# Designing a minibinder against a mycobacterial DNA-binding protein

The target was a DNA-binding protein from the Mycobacteriaceae, or possibly one domain of it.

Target sequence: MTRTALSLADREYFGYEDAAAYLRSKGLDDVSKHTIDTHYRRTKKLPGEPKRVGRKVFWHRSQLDALIEAL

The site spanned helical residues (Y16, E17, K33, H34, D37 and Y40 to R42), strand residues (R52, K56 and V57) and loop residues (S32, E49, P50 and R55). It was rich in positive charge, with some aromatic and acidic side chains mixed in.

Starting sequence of the 80-residue binder: SEMEELLMRIVDDYEVEGVRDIVERVGRRAKARGELGELRRERRRTVRRARRRLSPSKARDFALIADNAVEDTIEALRAQ

The binder met the target through helix 2, the loop before it, and helix 4. A script made each variant from the parent sequence, meaning the best design up to that point. All complexes were modelled, so structures and binding outcomes alike are predictions rather than measurements.

## R20K and R60L

Due to R20K and R60L, the predicted interaction was severely undermined. In the parent, R20 on binder helix 2 formed a salt bridge with the target's D37 and lay against its R41, despite their like charges. R60, on helix 4, only grazed the target's D30. The variant had no reliable pose. Lysine keeps the charge but lacks arginine's flat, hydrogen-bonding tip, which may have mattered, though neither swap was tested alone.

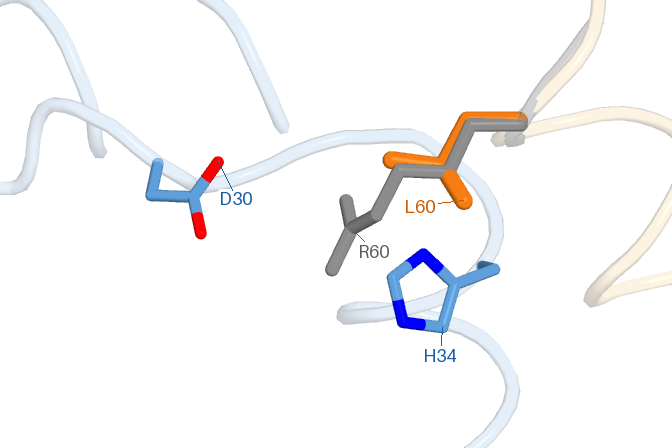
R60L near target D30 and H34, with the variant laid onto the parent's pose, the old side chain in gray, the new one in orange and target residues in blue. Only one of the repeated predictions is pictured each time, with dashes for its possible hydrogen bonds; the text follows the consensus of the predictions, so the two can differ.

## L64F

The binder bearing L64F underperformed the parent sequence in the prediction. Leucine and phenylalanine both rested against the target's H34 from helix 4, so the ring found no new partner. Elsewhere, binder E17 lost its hydrogen bond to target Y16. The extra bulk may have shifted the binder slightly.

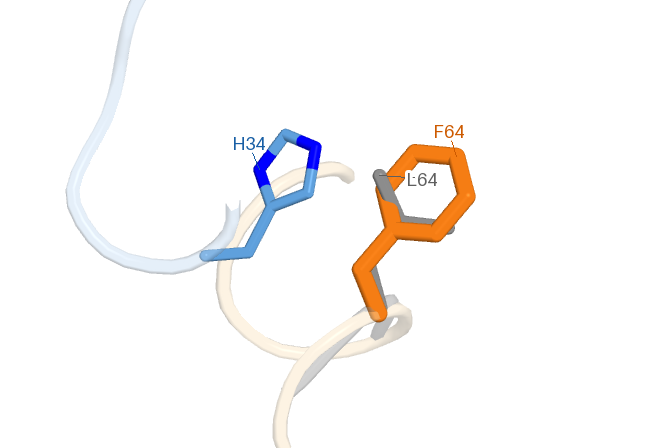
L64F beside target H34.

## E17D and R20M

For the variant with E17D and R20M, the computed verdict was a badly impaired binder. On helix 2, the shorter D17 kept the glutamate's salt bridges to target R41 and R52 and its contact with V57, but lost the hydrogen bond to Y16. M20 still lay against target R41 but, being uncharged, could not pair with D37. Binder Y14 and D61 also lost hydrogen bonds to target K33 and H34, respectively. New polar contacts from binder N68 and D72 apparently did not compensate.

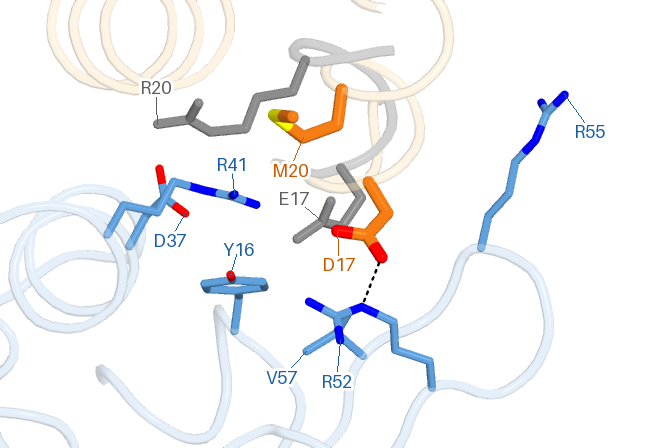
E17D and R20M with target Y16, D37, R41, R52, R55 and V57.

## R20W and I65Y

Together, R20W and I65Y strongly disfavored modelled binding, and no dependable pose emerged. Tryptophan removed the charge that had paired with target D37. Tyrosine put a large ring on helix 4, where isoleucine had nestled against target K33 and H34. Lost charge pairing, crowding or both could have been responsible.

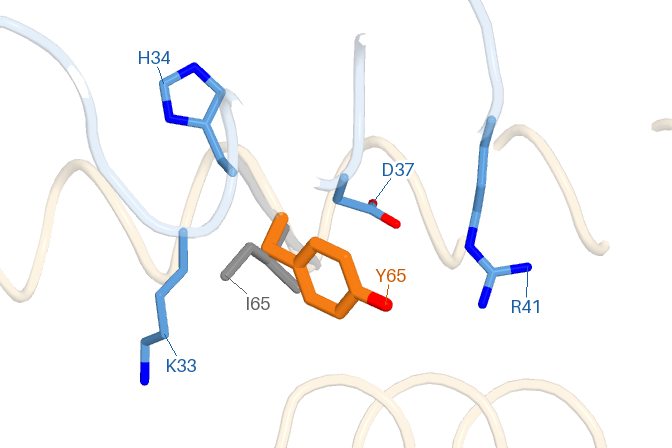
I65Y near target K33, H34, D37 and R41, with the variant laid onto the parent's pose.

## E17L and I65L

The pair E17L and I65L was predicted to be sharply affinity-reducing. Leucine at binder position 17 could make neither the salt bridges to target R41 and R52 nor the hydrogen bond to Y16. At position 65, it moved the side chain's branch point beside target K33 and H34. With no trustworthy pose, the blame could not be divided.

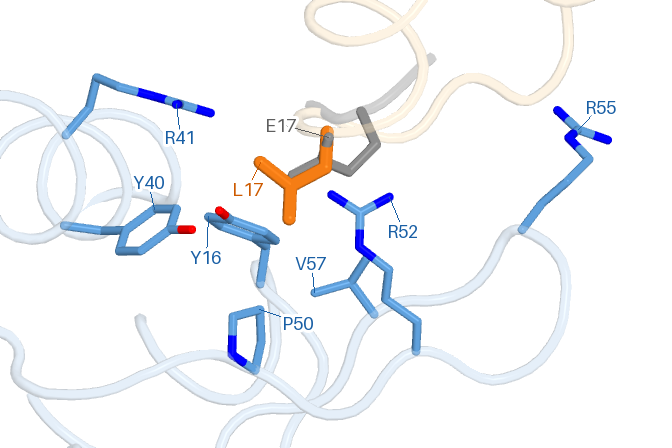
E17L with target Y16, Y40, R41, P50, R52, R55 and V57.

## L64H and D72E

Built from the parent sequence, the variant with L64H and D72E was the weaker predicted binder. H64 still leaned on the target's H34. Further along helix 4, D72 had formed a salt bridge with target R42, whereas the longer E72 only brushed R41 and R42. Binder N68 also stopped resting on R42, and binder E17 lost its hydrogen bond to target Y16. Keeping the negative charge was not enough to keep the salt bridge in this variant.

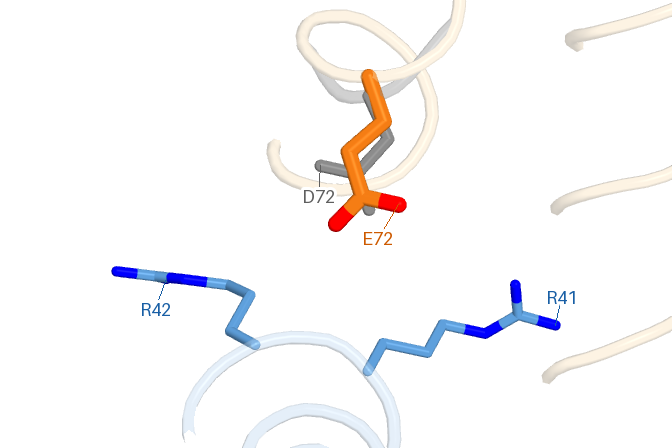
D72E near target R41 and R42.

## R20K and N68T

Due to R20K and N68T, the modelled interaction was heavily undermined, leaving no credible pose. In the parent, N68 on helix 4 hydrogen-bonded to target T38 and lay against R42, contacts that a shorter threonine might miss. Both variants containing R20K had now fared very poorly, which cast suspicion on the lysine without isolating it.

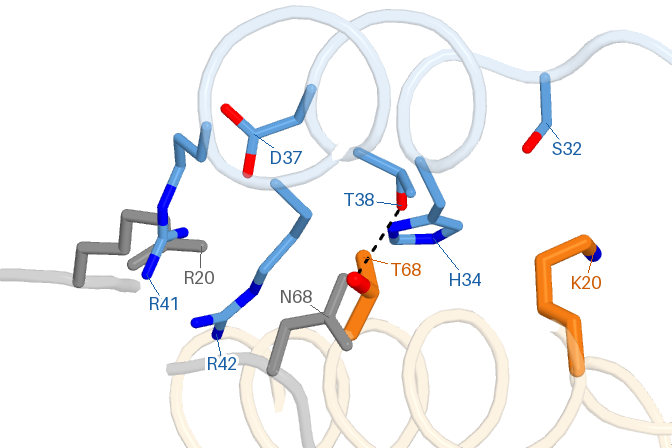
N68T and R20K with target S32, H34, D37, T38, R41 and R42.

## E71A

The binder bearing E71A was predicted to perform much like the parent sequence. Glutamate at this helix 4 position only skimmed target R42, as did alanine. An acid that sits near an arginine without pairing with it probably contributes little. The starting design remained the parent.

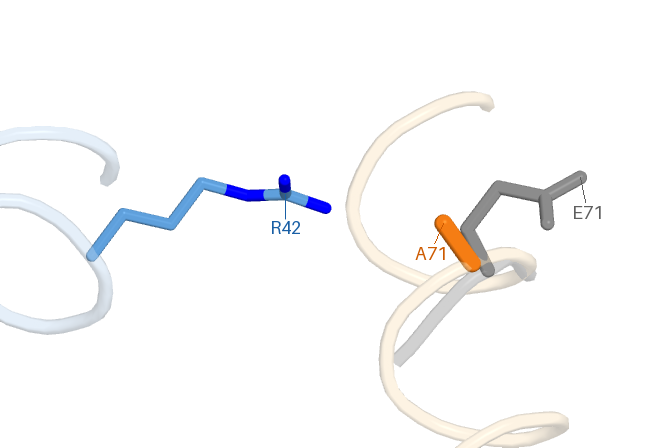
E71A near target R42.

## G18D and S57D

For G18D with S57D, the computed verdict was an improved binder. G18 on helix 2 had made no lasting contact, but D18 lay against target R55 and formed a salt bridge with it. Position 57, on helix 4, had no stable contact before or after. D18 was therefore the likelier contributor, although both swaps added negative charge opposite a basic site.

Binder E15 gained contact with target K56, and N68 gained a hydrogen bond to target D37. Meanwhile, binder Y14 and E17 lost their hydrogen bonds to target K33 and Y16, and V16 slipped off D37. Both swaps were carried forward.

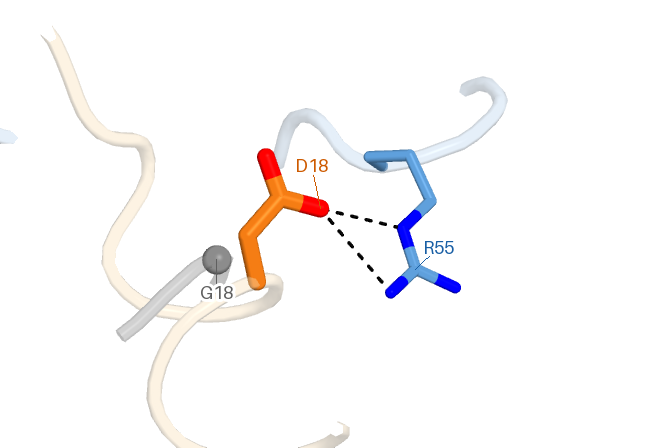
G18D beside target R55.

## E17W

E17W had a roughly neutral influence on predicted binding. Tryptophan gave up the salt bridges to target R41 and R52, but it hydrogen-bonded to Y16 and spread its rings across Y16, Y40, P50, R52 and V57. Binder R20 regained its pairing with target D37, while N68 lost hydrogen bonds to D37 and T38. Gains and losses seem to have balanced, and the swap was not adopted here.

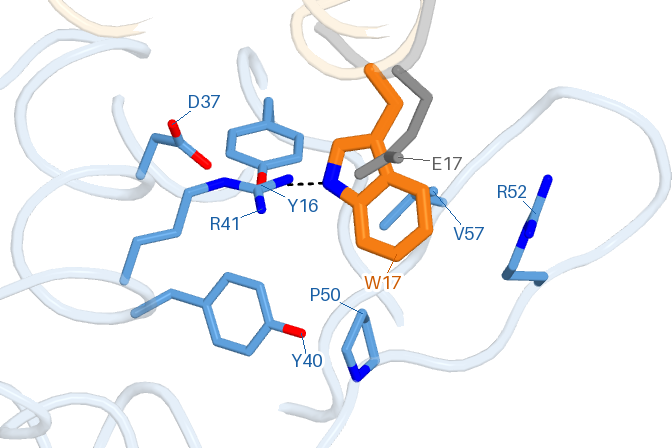
E17W with target Y16, D37, Y40, R41, P50, R52 and V57.

## D72F

D72F was predicted to be affinity-reducing. The aspartate's salt bridge to target R42 disappeared, and phenylalanine made only glancing contact with R41. Binder D67 picked up a salt bridge to R42, apparently without making up the loss. Together with the D72E variant, this suggested that position 72 suited a short acid.

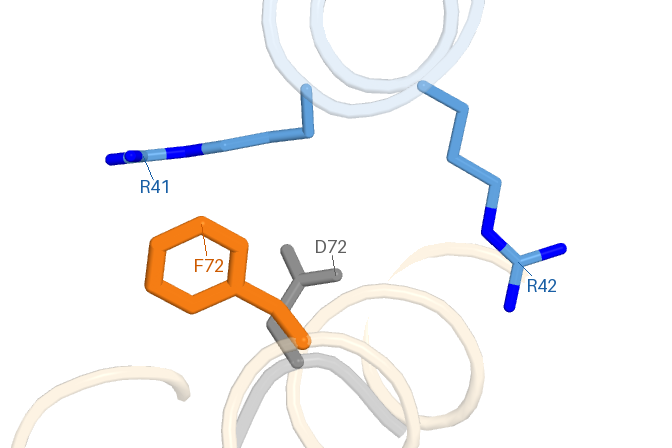
D72F near target R41 and R42.

## N68S

The N68S variant was predicted to be neither stronger nor weaker than its parent. Asparagine had hydrogen-bonded to target D37, T38 and R42, while serine hardly reached H34 and R42. Binder V16 and R20 regained their contacts with target D37, which may have offset the loss. The asparagine's hydrogen bonds looked dispensable, but the parent stayed unchanged.

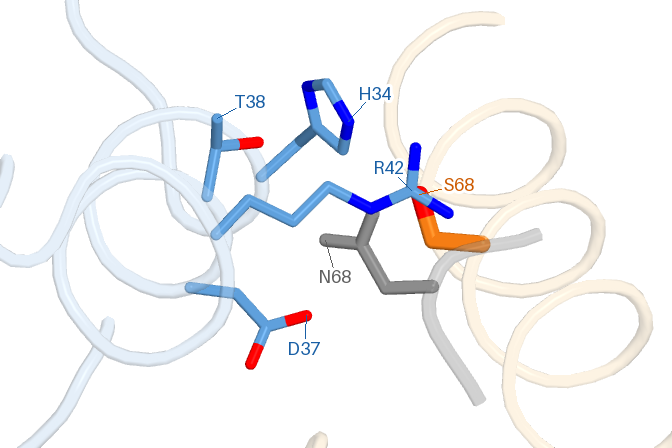
N68S with target H34, D37, T38 and R42.

## E15D and N68D

Due to E15D and N68D, the predicted interaction was reinforced. In the binder's loop, D15 kept the salt bridge to target K56 and now rested on Y16 instead of K56. D68 traded the asparagine's contacts for a hydrogen bond to target H34 and a salt bridge with R42, a natural partner for an acid.

Binder Y14 recovered its backbone hydrogen bond to target K33, and V16 and R20 again engaged D37. Neither swap could be credited alone, and both entered the parent sequence.

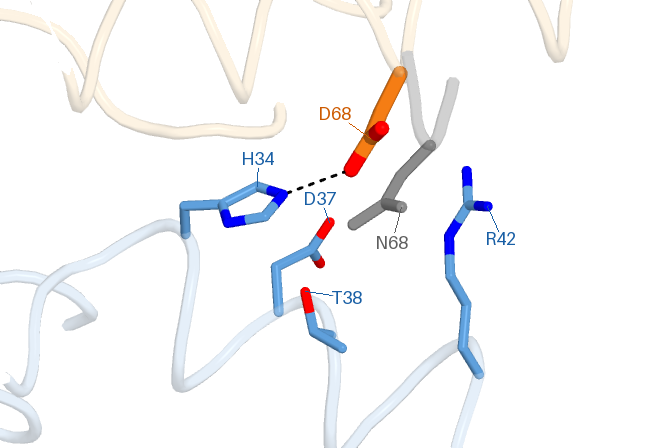
N68D with target H34, D37, T38 and R42.

## D61Y

The binder bearing D61Y fell far short of the parent sequence in the prediction. On helix 4, D61 had hydrogen-bonded to target S32 and to the backbone of K33 and H34, despite sitting near the target's own acidic E17. A small carboxylate is well suited to accepting bonds from backbone NH groups at the start of a helix. Tyrosine probably could not reproduce that fit, and the variant had no convincing pose.

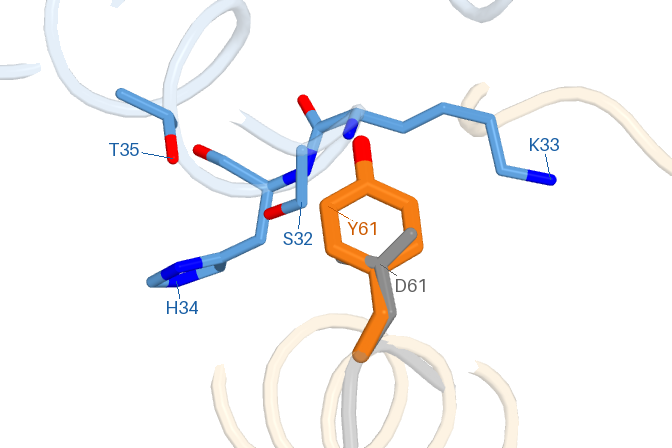
D61Y near target S32, K33, H34 and T35, with the variant laid onto the parent's pose.

## D61S

For D61S, the computed verdict was a severely impaired binder. Serine made only faint contact with target S32, K33 and H34, and the hydrogen bonds were gone. Binder D15 also exchanged its salt bridge to target K56 for a hydrogen bond to the backbone of V57. Since a small replacement and a large one both did badly, the aspartate's charge and bonding geometry seemed to matter more than size alone.

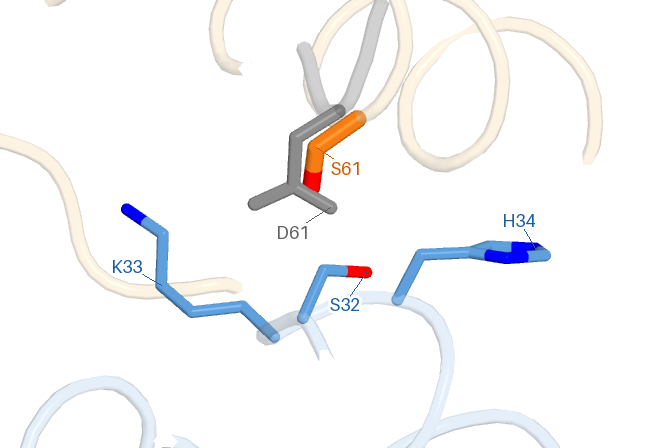
D61S near target S32, K33 and H34.

## E17W with D15 and D68 in place

On the parent carrying D15 and D68, E17W favored predicted binding. Tryptophan again replaced the salt bridges to target R41 and R52 with a hydrogen bond to Y16 and broad packing on Y16, Y40, P50, R52 and V57. The binder's loop also adjusted: D13 took over the salt bridge to target K56, while D15 left Y16 to rest on K56 and hydrogen-bond to the backbone of V57.

The tryptophan's own contacts matched those in the earlier neutral variant, so they did not explain the difference. The changed residues at 15 and 68 presumably accommodated it better. E17W was carried forward.

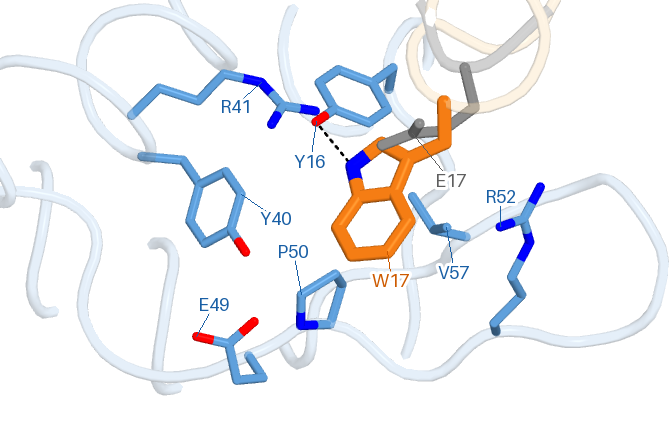
E17W with target Y16, Y40, R41, E49, P50, R52 and V57.

## L64Q and I65F

The pair L64Q and I65F was predicted to be strongly affinity-reducing. Q64 still lay against target H34, and F65 added D37 to the isoleucine's contacts with K33 and H34. However, binder Y14 and D61 both lost their hydrogen bonds to target K33, and D15 shifted from K56 to V57. The larger ring may have pried this region apart, though the polar glutamine could also have contributed.

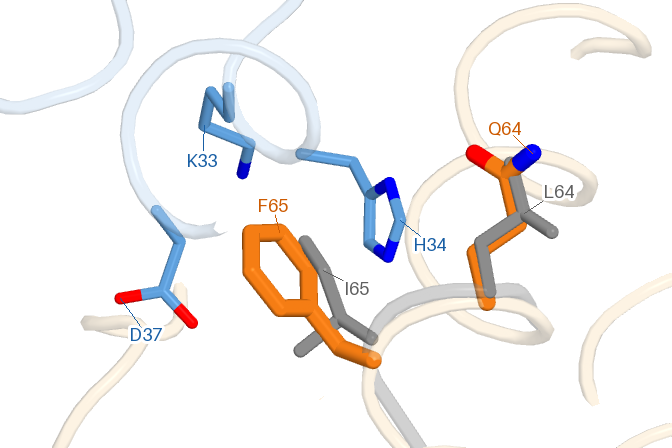
I65F and L64Q with target K33, H34 and D37.

## The final design

The best design combined E15D, E17W, G18D, S57D and N68D. It was predicted to bind far better than the starting design, with a confidently modelled interface.

Final sequence: SEMEELLMRIVDDYDVWDVRDIVERVGRRAKARGELGELRRERRRTVRRARRRLSPDKARDFALIADDAVEDTIEALRAQ

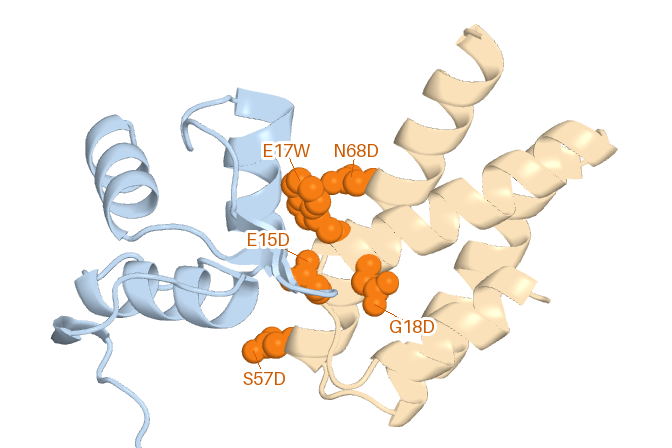
The final complex, with the target in pale blue, the binder in pale orange and side chains that differ from the start as orange spheres.

## What this target wants from a binder

The predictions favored a snug fit around target S32, K33 and H34. Binder D61 was the clearest requirement, supplying a short carboxylate for hydrogen bonds. Beside it, aliphatic L64 and I65 provided packing, and Y14 held K33 from the loop. Every variant that changed 61, 64 or 65 did worse, although 65 was never changed alone.

On helix 2, the predictions favored tryptophan at 17, against the target surface formed by Y16, Y40, P50, R52 and V57, but only once D15 and D68 were present. Next to it, V16 rested on target Y16 and D37. R20, paired with target D37, appeared worth keeping, though all the evidence came from double swaps.

Around these contacts, the predictions favored acids placed to reach the target's basic residues. In the final model, binder D13 paired with target K56, D18 with R55, D21 with R52 and D72 with R42, while D68 hydrogen-bonded to H34. Position 71 tolerated alanine, and 68 tolerated serine. The changes to avoid were replacing the aspartates at 61 and 72, putting aromatic bulk at 64 or probably 65, and assuming that a similar side chain would preserve a contact.